The target was an HRDC domain-containing protein from Thermaceae.

Target sequence: MQCQTFTLRLDHARDLEQLNEFLAQVMPIQVSSSLVMGHTPFWSVLVFYEGEPKTPSSRQISPSAEPSSSPAFEALRKWRSLKAKEEGVPPYVIATNAELQAILKSKPKTPAELGEIRGFSQAKIQKYGREILQILNQAV

Starting minibinder sequence: SIAEEIELAFDVLSNADDEDDLESAMSSAKKIIKKIAESPESKEKNLRFLRRIHRDLQRRIMSSPPGKRGLFFILILEAKYYIVMLQ

Modelled complex:
């Protein structure tokens, strides 16, 4: 078991990025953090871990995954965003992107076919099923 | 309930692969943690809830795949910040 220390200055996103890169390279066992107050406040972080980190000098900018988008998918996302605002909930409470993609792949025409989609609950079908099917029928 | 809301956000973080789902769950978790800290309940009740959340996040980071550990670490700091401010 090894320990690595980090100092995370507030408003310095690079400090957090370096720690998060380290966390992805090792198996963390315990993370201890303390907010050190003062003229320039910072987080003092101890990471207890196993394994060996790779050379930390490589900053790879991961290209954004291209959004999997189609006219039908975008129509469902717009509907979800509107519903989320109306109900005062985050969009994933309405439906996750994974659920919307599964709906598009299965191309359901009835509420029963919506029920065959893994992770799409009967409560969501009762609440949203008709609207989802209308959107699918209207999207070309 | 607020406890169910934050558990759902953490479950989405643990299980989702889509970046938009993860970003939405992160934003929601931060808002919920702040809502707990600013709750009109007693300071002691708010601290107890935040400490429970902090312990749960510590467990989740240890069981998380490499790409998700940073998300849980950010939330560990978020919870710890409010714990320190309320003490």
């Amino acid at each position: 078991m090894q320990c690595q220390t980090f100092t995370l200055r507030l408003d310095h996103a690079r400090d957090l990025e370096q720690l998060n890169e380290f966390l992805a390279q090792v198996m963390p066992i315990q993370v201890s953090s303390s907010l050190v107050m003062g003229h320039t406040p910072f987080w003092s972080v101890l990471v207890f871990y196993e394994g060996e980190p790779k050379t930390p000098s490589s900053r790879q900018i991961s290209p954004s995954a291209e959004p999997s988008s189609s006219p039908a998918f975008e129509a469902l996302r717009k509907w979800r965003s509107l519903k989320a605002k109306e109900e005062g909930v985050p969009p994933y409470v309405i439906a996750t992107n994974a659920e919307l993609q599964a709906i598009l792949k299965s191309k359901p025409k009835t509420p029963a076919e919506l029920g065959e989609i893994r992770g799409f609950s009967q409560a969501k079908i009762q609440k949203y099923g008709r609207e989802i099917l209308q959107i699918l029928n209207q999207a070309v | 309930s607020i406890a169910e809301e934050i558990e759902l956000a953490f479950d989405v973080l643990s299980n989702a692969d889509d970046e938009d789902d993860l970003e939405s769950a992160m934003s929601s978790a931060k808002k919920i943690i702040k809502k707990i800290a600013e709750s009109p309940e007693s300071k002691e009740k708010n601290l107890r809830f935040l400490r429970r959340i902090h312990r749960d996040l510590q467990r989740r980071i240890m069981s998380s795949p490499p790409g998700k550990r940073g998300l849980f670490f950010i939330l560990i700091l978020e919870a710890k910040y409010y714990i320190v401010m309320l003490q």

All structures and effects on binding were computed rather than measured, with each outcome judged from a prediction of the interface.

The first mutant, R69K, ranked worse than the starting design, which remained the baseline. Binder R69, on helix 4, had hydrogen-bonded to the backbone of target L23 and V26 and rested against L23 and P28. The lysine version could not be placed reliably, perhaps because a small amine replaces neither the hydrogen-bonding pattern nor the flat surface of a guanidinium group.

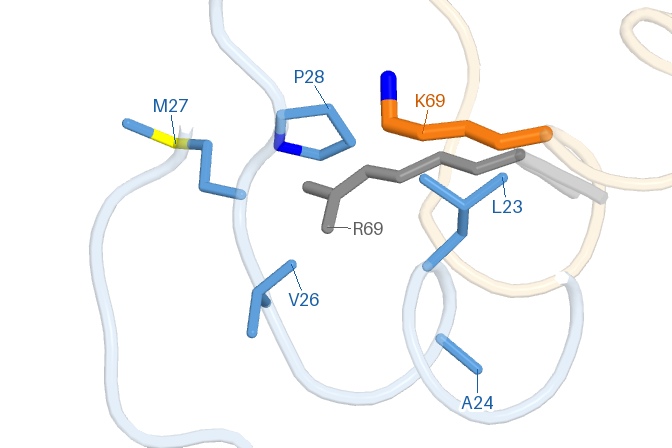
R69K is shown with the old side chain in gray, the new one in orange, and target L23, A24, V26, M27 and P28 in blue. Here and below, any dashes link polar atoms that lie close in one sampled model; the text counts only contacts that most of the models share.

S28V left the modelled interaction about as strong as before. Serine on binder helix 2 had touched target Y92, and valine reached P90 as well. The added nonpolar contact brought no evident benefit, so serine stayed.

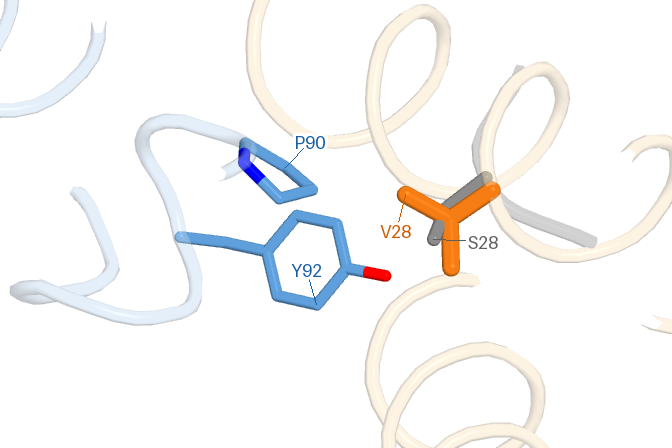
S28V is shown beside target P90 and Y92.

D20E+I74T was expected to be a stronger binder and became the baseline. Binder E20 kept the aspartate's salt bridge to target R77 and hydrogen bond to N97. I74 had packed against target L16, whereas T74 only grazed L16 and N20. Elsewhere, binder L8 gained contact with target V93. Either the longer acid or a polar group near N20 may have helped, but the substitutions were not tested separately.

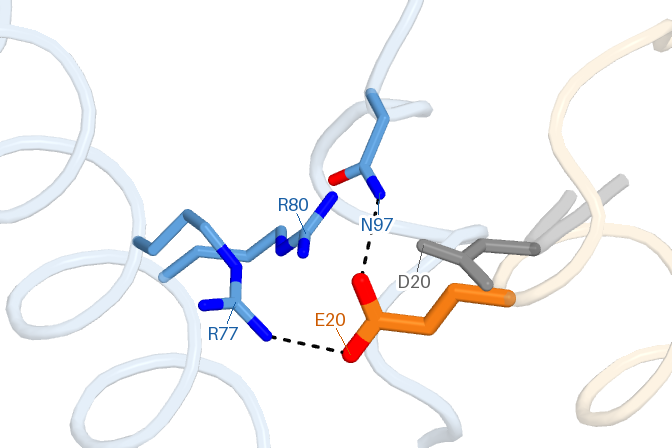
D20E is shown with target R77, R80 and N97.

With E20R+S28A+F73W, the modelled interaction got far weaker, and no reliable binding arrangement emerged. Arginine put a positive charge where E20 had paired with target R77, and alanine removed the hydroxyl that, in this baseline, bonded to target Y92. Tryptophan enlarged a ring that had nestled among target L8, L16, L19, L23, V31 and V45. Repulsion, a lost bond and crowding were all plausible causes.

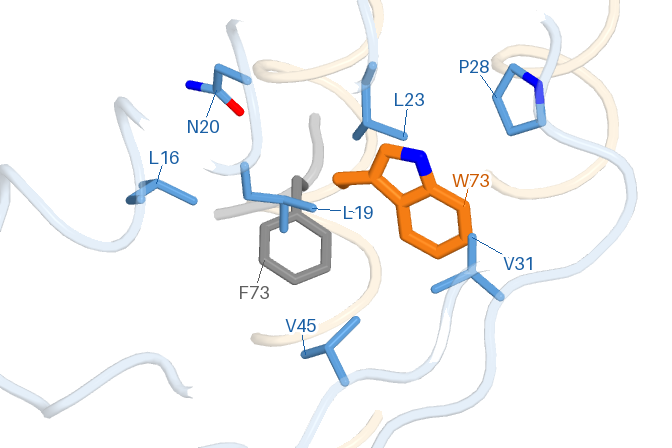
F73W is shown among target L16, L19, L23, V31 and V45.

P66Q+L77R ranked far worse than the baseline. On binder helix 4, P66 had leaned on target A24, and L77 on target W43. The mutant's position was too uncertain to assign new contacts, although putting a charge in place of leucine at a nonpolar contact seemed a likely cost.

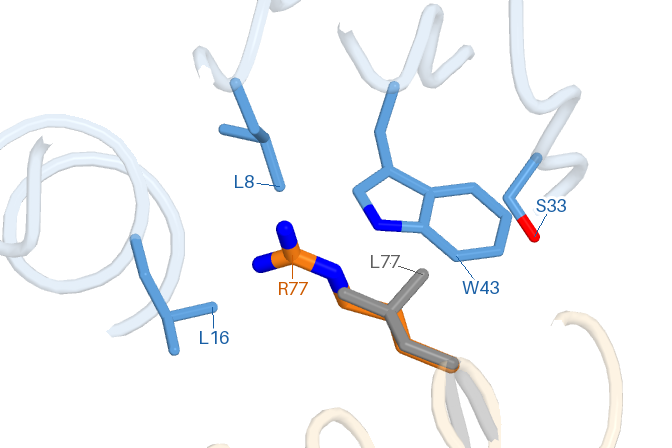
L77R is overlaid on the baseline's pose, near target L8, L16, S33 and W43.

L8H made no appreciable difference to the ranking and was not kept. Histidine on binder helix 1 lay against target Y92 and V93 just as leucine had, suggesting that this site could accept a more polar side chain of similar bulk.

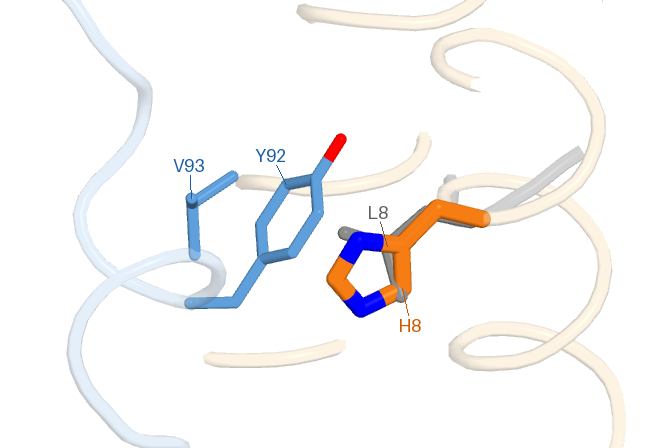
L8H is shown next to target Y92 and V93.

L77A was expected to be a far weaker binder. Trimming leucine to a methyl group removed most of the side chain that had met target W43, and the prediction no longer settled on a complex. Because this substitution came alone, it showed that the design depended on binder L77, probably for close hydrophobic packing against the indole ring.

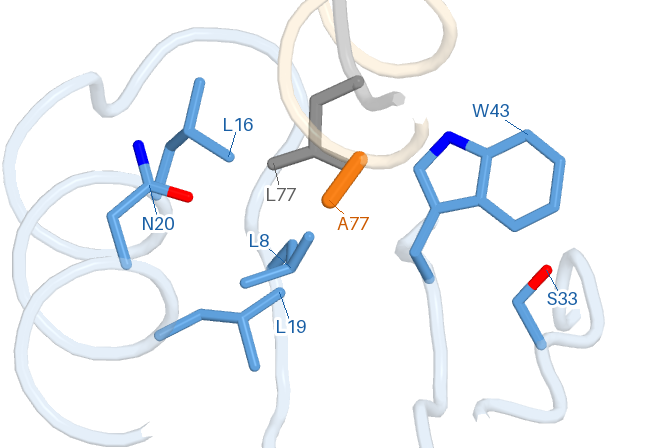
L77A is shown with target W43 and nearby L8, L16, L19, N20 and S33.

The modelled interaction became much weaker with S28Y+L77M, which had no dependable pose. Tyrosine added a large ring where serine had hydrogen-bonded to target Y92, while methionine replaced the branched leucine at target W43 with a flexible chain. Hydrophobicity alone may have been insufficient at position 77, but crowding at position 28 could also have explained the result.

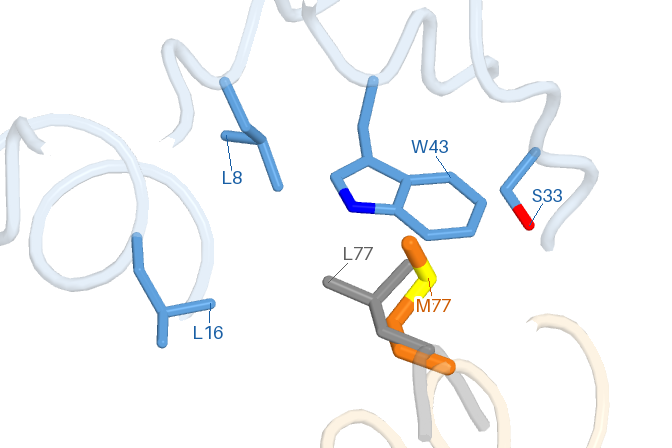
L77M is shown near target L8, L16, S33 and W43.

A25G+Y81F ranked level with the baseline and was set aside. Binder F81 kept the tyrosine's contacts with target L35 and W43, so the hydroxyl appeared dispensable. Glycine only brushed target Y92, where alanine had sat more closely, and binder L8 lost touch with target V93, without a clear net cost.

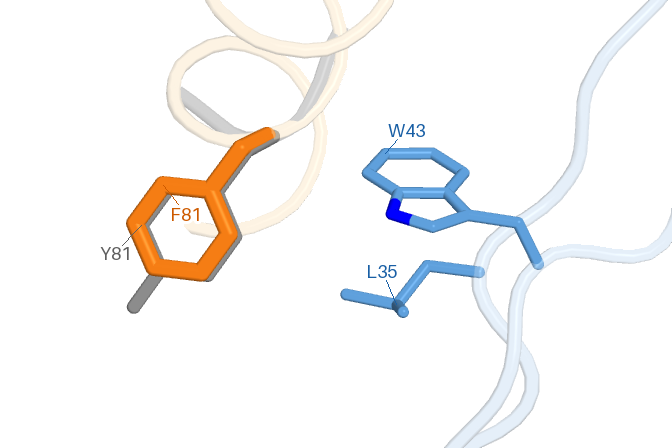
Y81F is shown against target L35 and W43.

E5K+R69Y was expected to bind about as well as the baseline, which stood. Neither residue at binder position 5 made a lasting target contact. Y69 gave up the arginine's backbone hydrogen bonds but lay against target L23, P28 and V31. Binder T74 gained packing on target L16 and a hydrogen bond to N20, and binder Y81 reached target L10. Meanwhile, binder Q58, M62 and P66 lost their respective contacts with target V31, I29 and A24. A broad, flat side chain might therefore have stood in for arginine in a way that lysine could not.

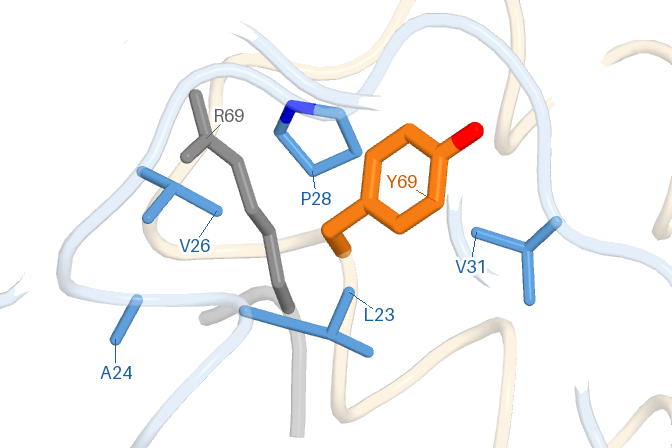
R69Y is shown with target L23, A24, V26, P28 and V31.

M62H+R69L+L77V ranked far worse and yielded no trustworthy complex. It altered the binder's contact with target I29, removed the group that bonded to the backbone of target L23 and V26, and shortened the side chain facing target W43. Given the earlier alanine result, valine at position 77 was a reasonable suspect, though its share could not be separated.

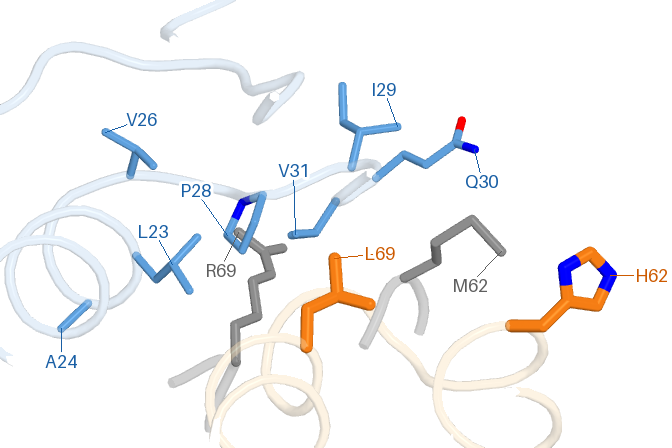
R69L and M62H are shown along target L23, V26, P28, I29 and V31.

For E20D+A25I+R69M, predicted binding was much weaker, and the binder's placement was unresolved. Aspartate restored a starting residue that had already been able to pair with target R77. Suspicion thus fell more on isoleucine, which may have crowded target Y92, and on methionine, which offered neither arginine's hydrogen bonds nor tyrosine's ring near target L23 and P28.

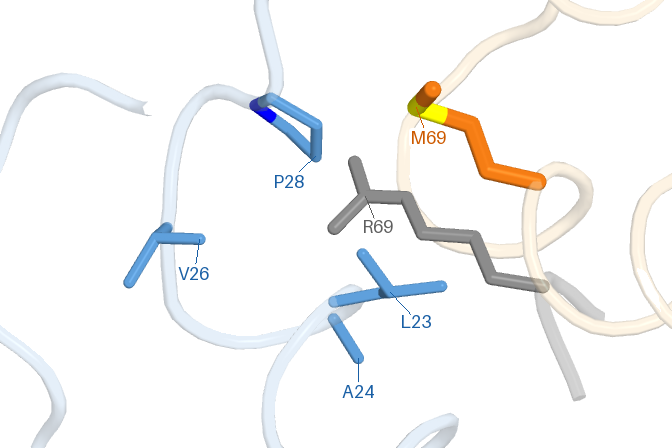
R69M is shown beside target L23, A24, V26 and P28.

A25S left the ranking essentially unchanged and was not carried forward. Serine touched target Y92 as alanine had, and binder V84 picked up a contact with target L35. Together with the glycine result, this suggested that several small residues suited position 25.

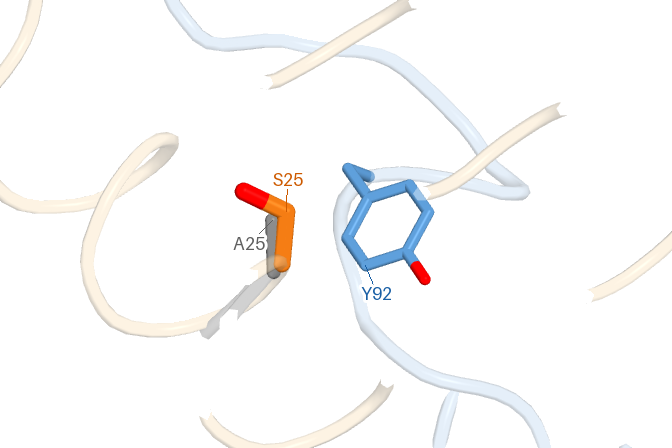
A25S is shown next to target Y92.

With A16E, the modelled interaction got far stronger, and this mutant became the baseline. Alanine in this binder loop had made no consistent target contact, whereas glutamate rested against target T96. Binder E20 and D21 also each gained a salt bridge to target R80. E16 formed no salt bridge itself, so part of its benefit may have come from settling the neighbouring acids against that arginine.

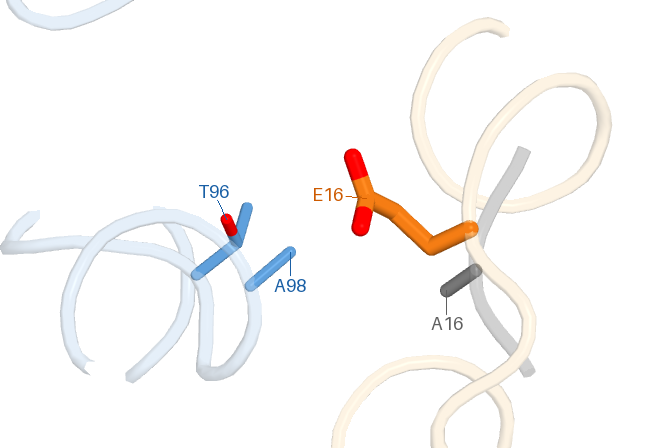
A16E is shown with target T96 and A98.

S24D+P40K+M62F ranked about the same as this new baseline and was not adopted. Binder D24 touched target Y92 as serine had, and position 40 stayed out of steady contact. F62 extended the methionine's contact with target I29 to P28 and Q30. Binder T74 and the backbone of G70 gained hydrogen bonds to target N20, and T74 also met target L16. Possibly offsetting these gains, binder D21 lost its salt bridge to target R80, Q58 its bond to the target V31 backbone, and F73 its contact with target L8.

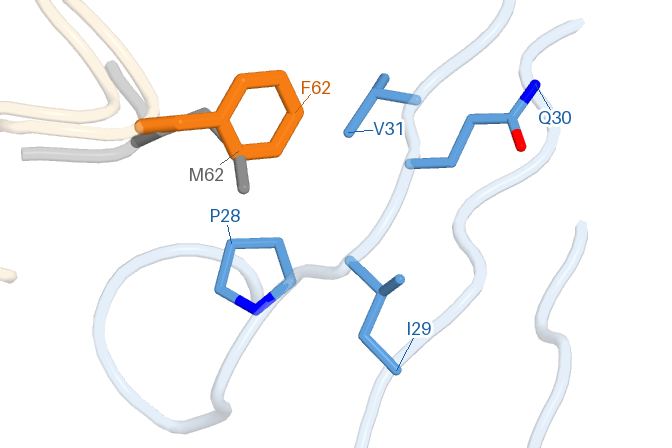
M62F is shown along target P28, I29, Q30 and V31.

S24Y+I61F+M62F was expected to be a stronger binder and took over as the baseline. Binder Y24 covered target P91 in addition to Y92. On helix 3, I61 had scarcely reached target L23, but F61 packed against L23, P28 and V31, while F62 again spanned P28, I29 and Q30. The previous mutant's gains at binder G70 and T74 and losses at Q58 and F73 recurred. Binder S28 stopped packing on target Y92, but binder D21 kept its bridge to target R80. Since M62F had brought no net gain with other partners, Y24, F61 or the rings in combination probably made the difference by covering more nonpolar surface.

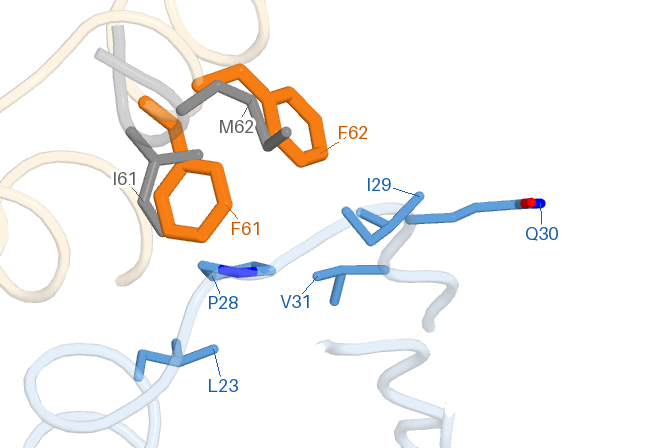
I61F and M62F are shown with target L23, P28, I29, Q30 and V31.

D18T+G67Q+G70Y weakened the modelled interaction and was dropped. Binder T18 preserved the aspartate's hydrogen bond and packing with target N97, and position 67 had no stable target contact either way. Y70 leaned on target N20 in place of the glycine's backbone hydrogen bond. Binder D21 also lost its salt bridge to target R80, and binder R69 its packing on target L23. Reduced negative charge in the loop or added bulk at position 70 could have been responsible.

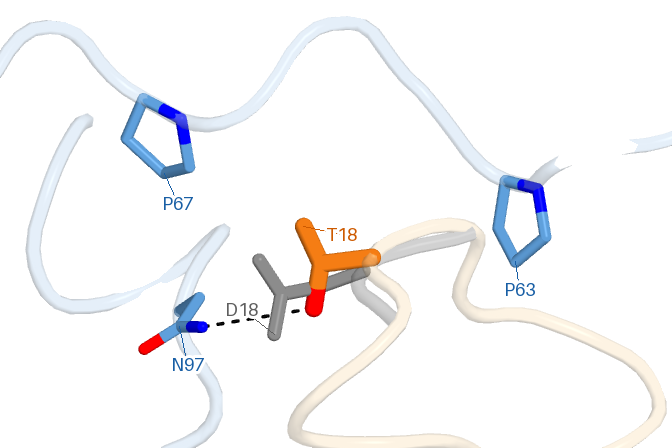
D18T is shown with target N97, P63 and P67.

The best design overall carried A16E+D20E+S24Y+I61F+M62F+I74T. It ranked far better than the start, and its interface was predicted with confidence.

Final sequence: SIAEEIELAFDVLSNEDDEEDLEYAMSSAKKIIKKIAESPESKEKNLRFLRRIHRDLQRRFFSSPPGKRGLFFTLILEAKYYIVMLQ

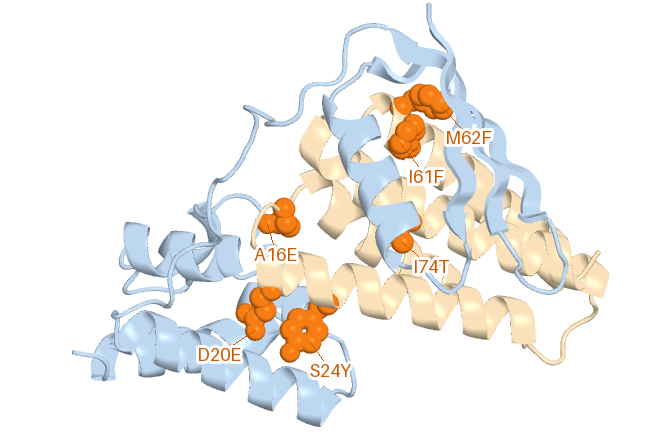
The whole final complex is shown with the target in pale blue, the binder in pale orange, and the side chains that differ from the start as orange spheres.

The predictions favored a binder that engaged two regions of this target. On the hydrophobic face, binder F73 sat among target L16, L19, L23, V31 and V45, and binder L77, whose importance was shown most directly, met target W43. Around them, the preferred design had aromatic rings at 61 and 62 near target P28, with G70 and T74 hydrogen-bonding to target N20. Position 69 suited arginine, with tyrosine tolerated, and position 81 accepted tyrosine or phenylalanine.

At the other region, the predictions favored acidic binder residues at 16, 18, 20 and 21, facing target R77, R80, T96 and N97, with glutamate at 16 giving the clearest gain. Target Y92 was best accommodated by a design with tyrosine at 24 and small side chains at 25 and 28.

They disfavored alanine at binder position 77 and lysine at 69. On the less certain evidence of combined substitutions, they also argued against other replacements for L77, leucine or methionine at 69, a positive charge at 20, and much bulkier side chains at 25, 28, 70 or 73.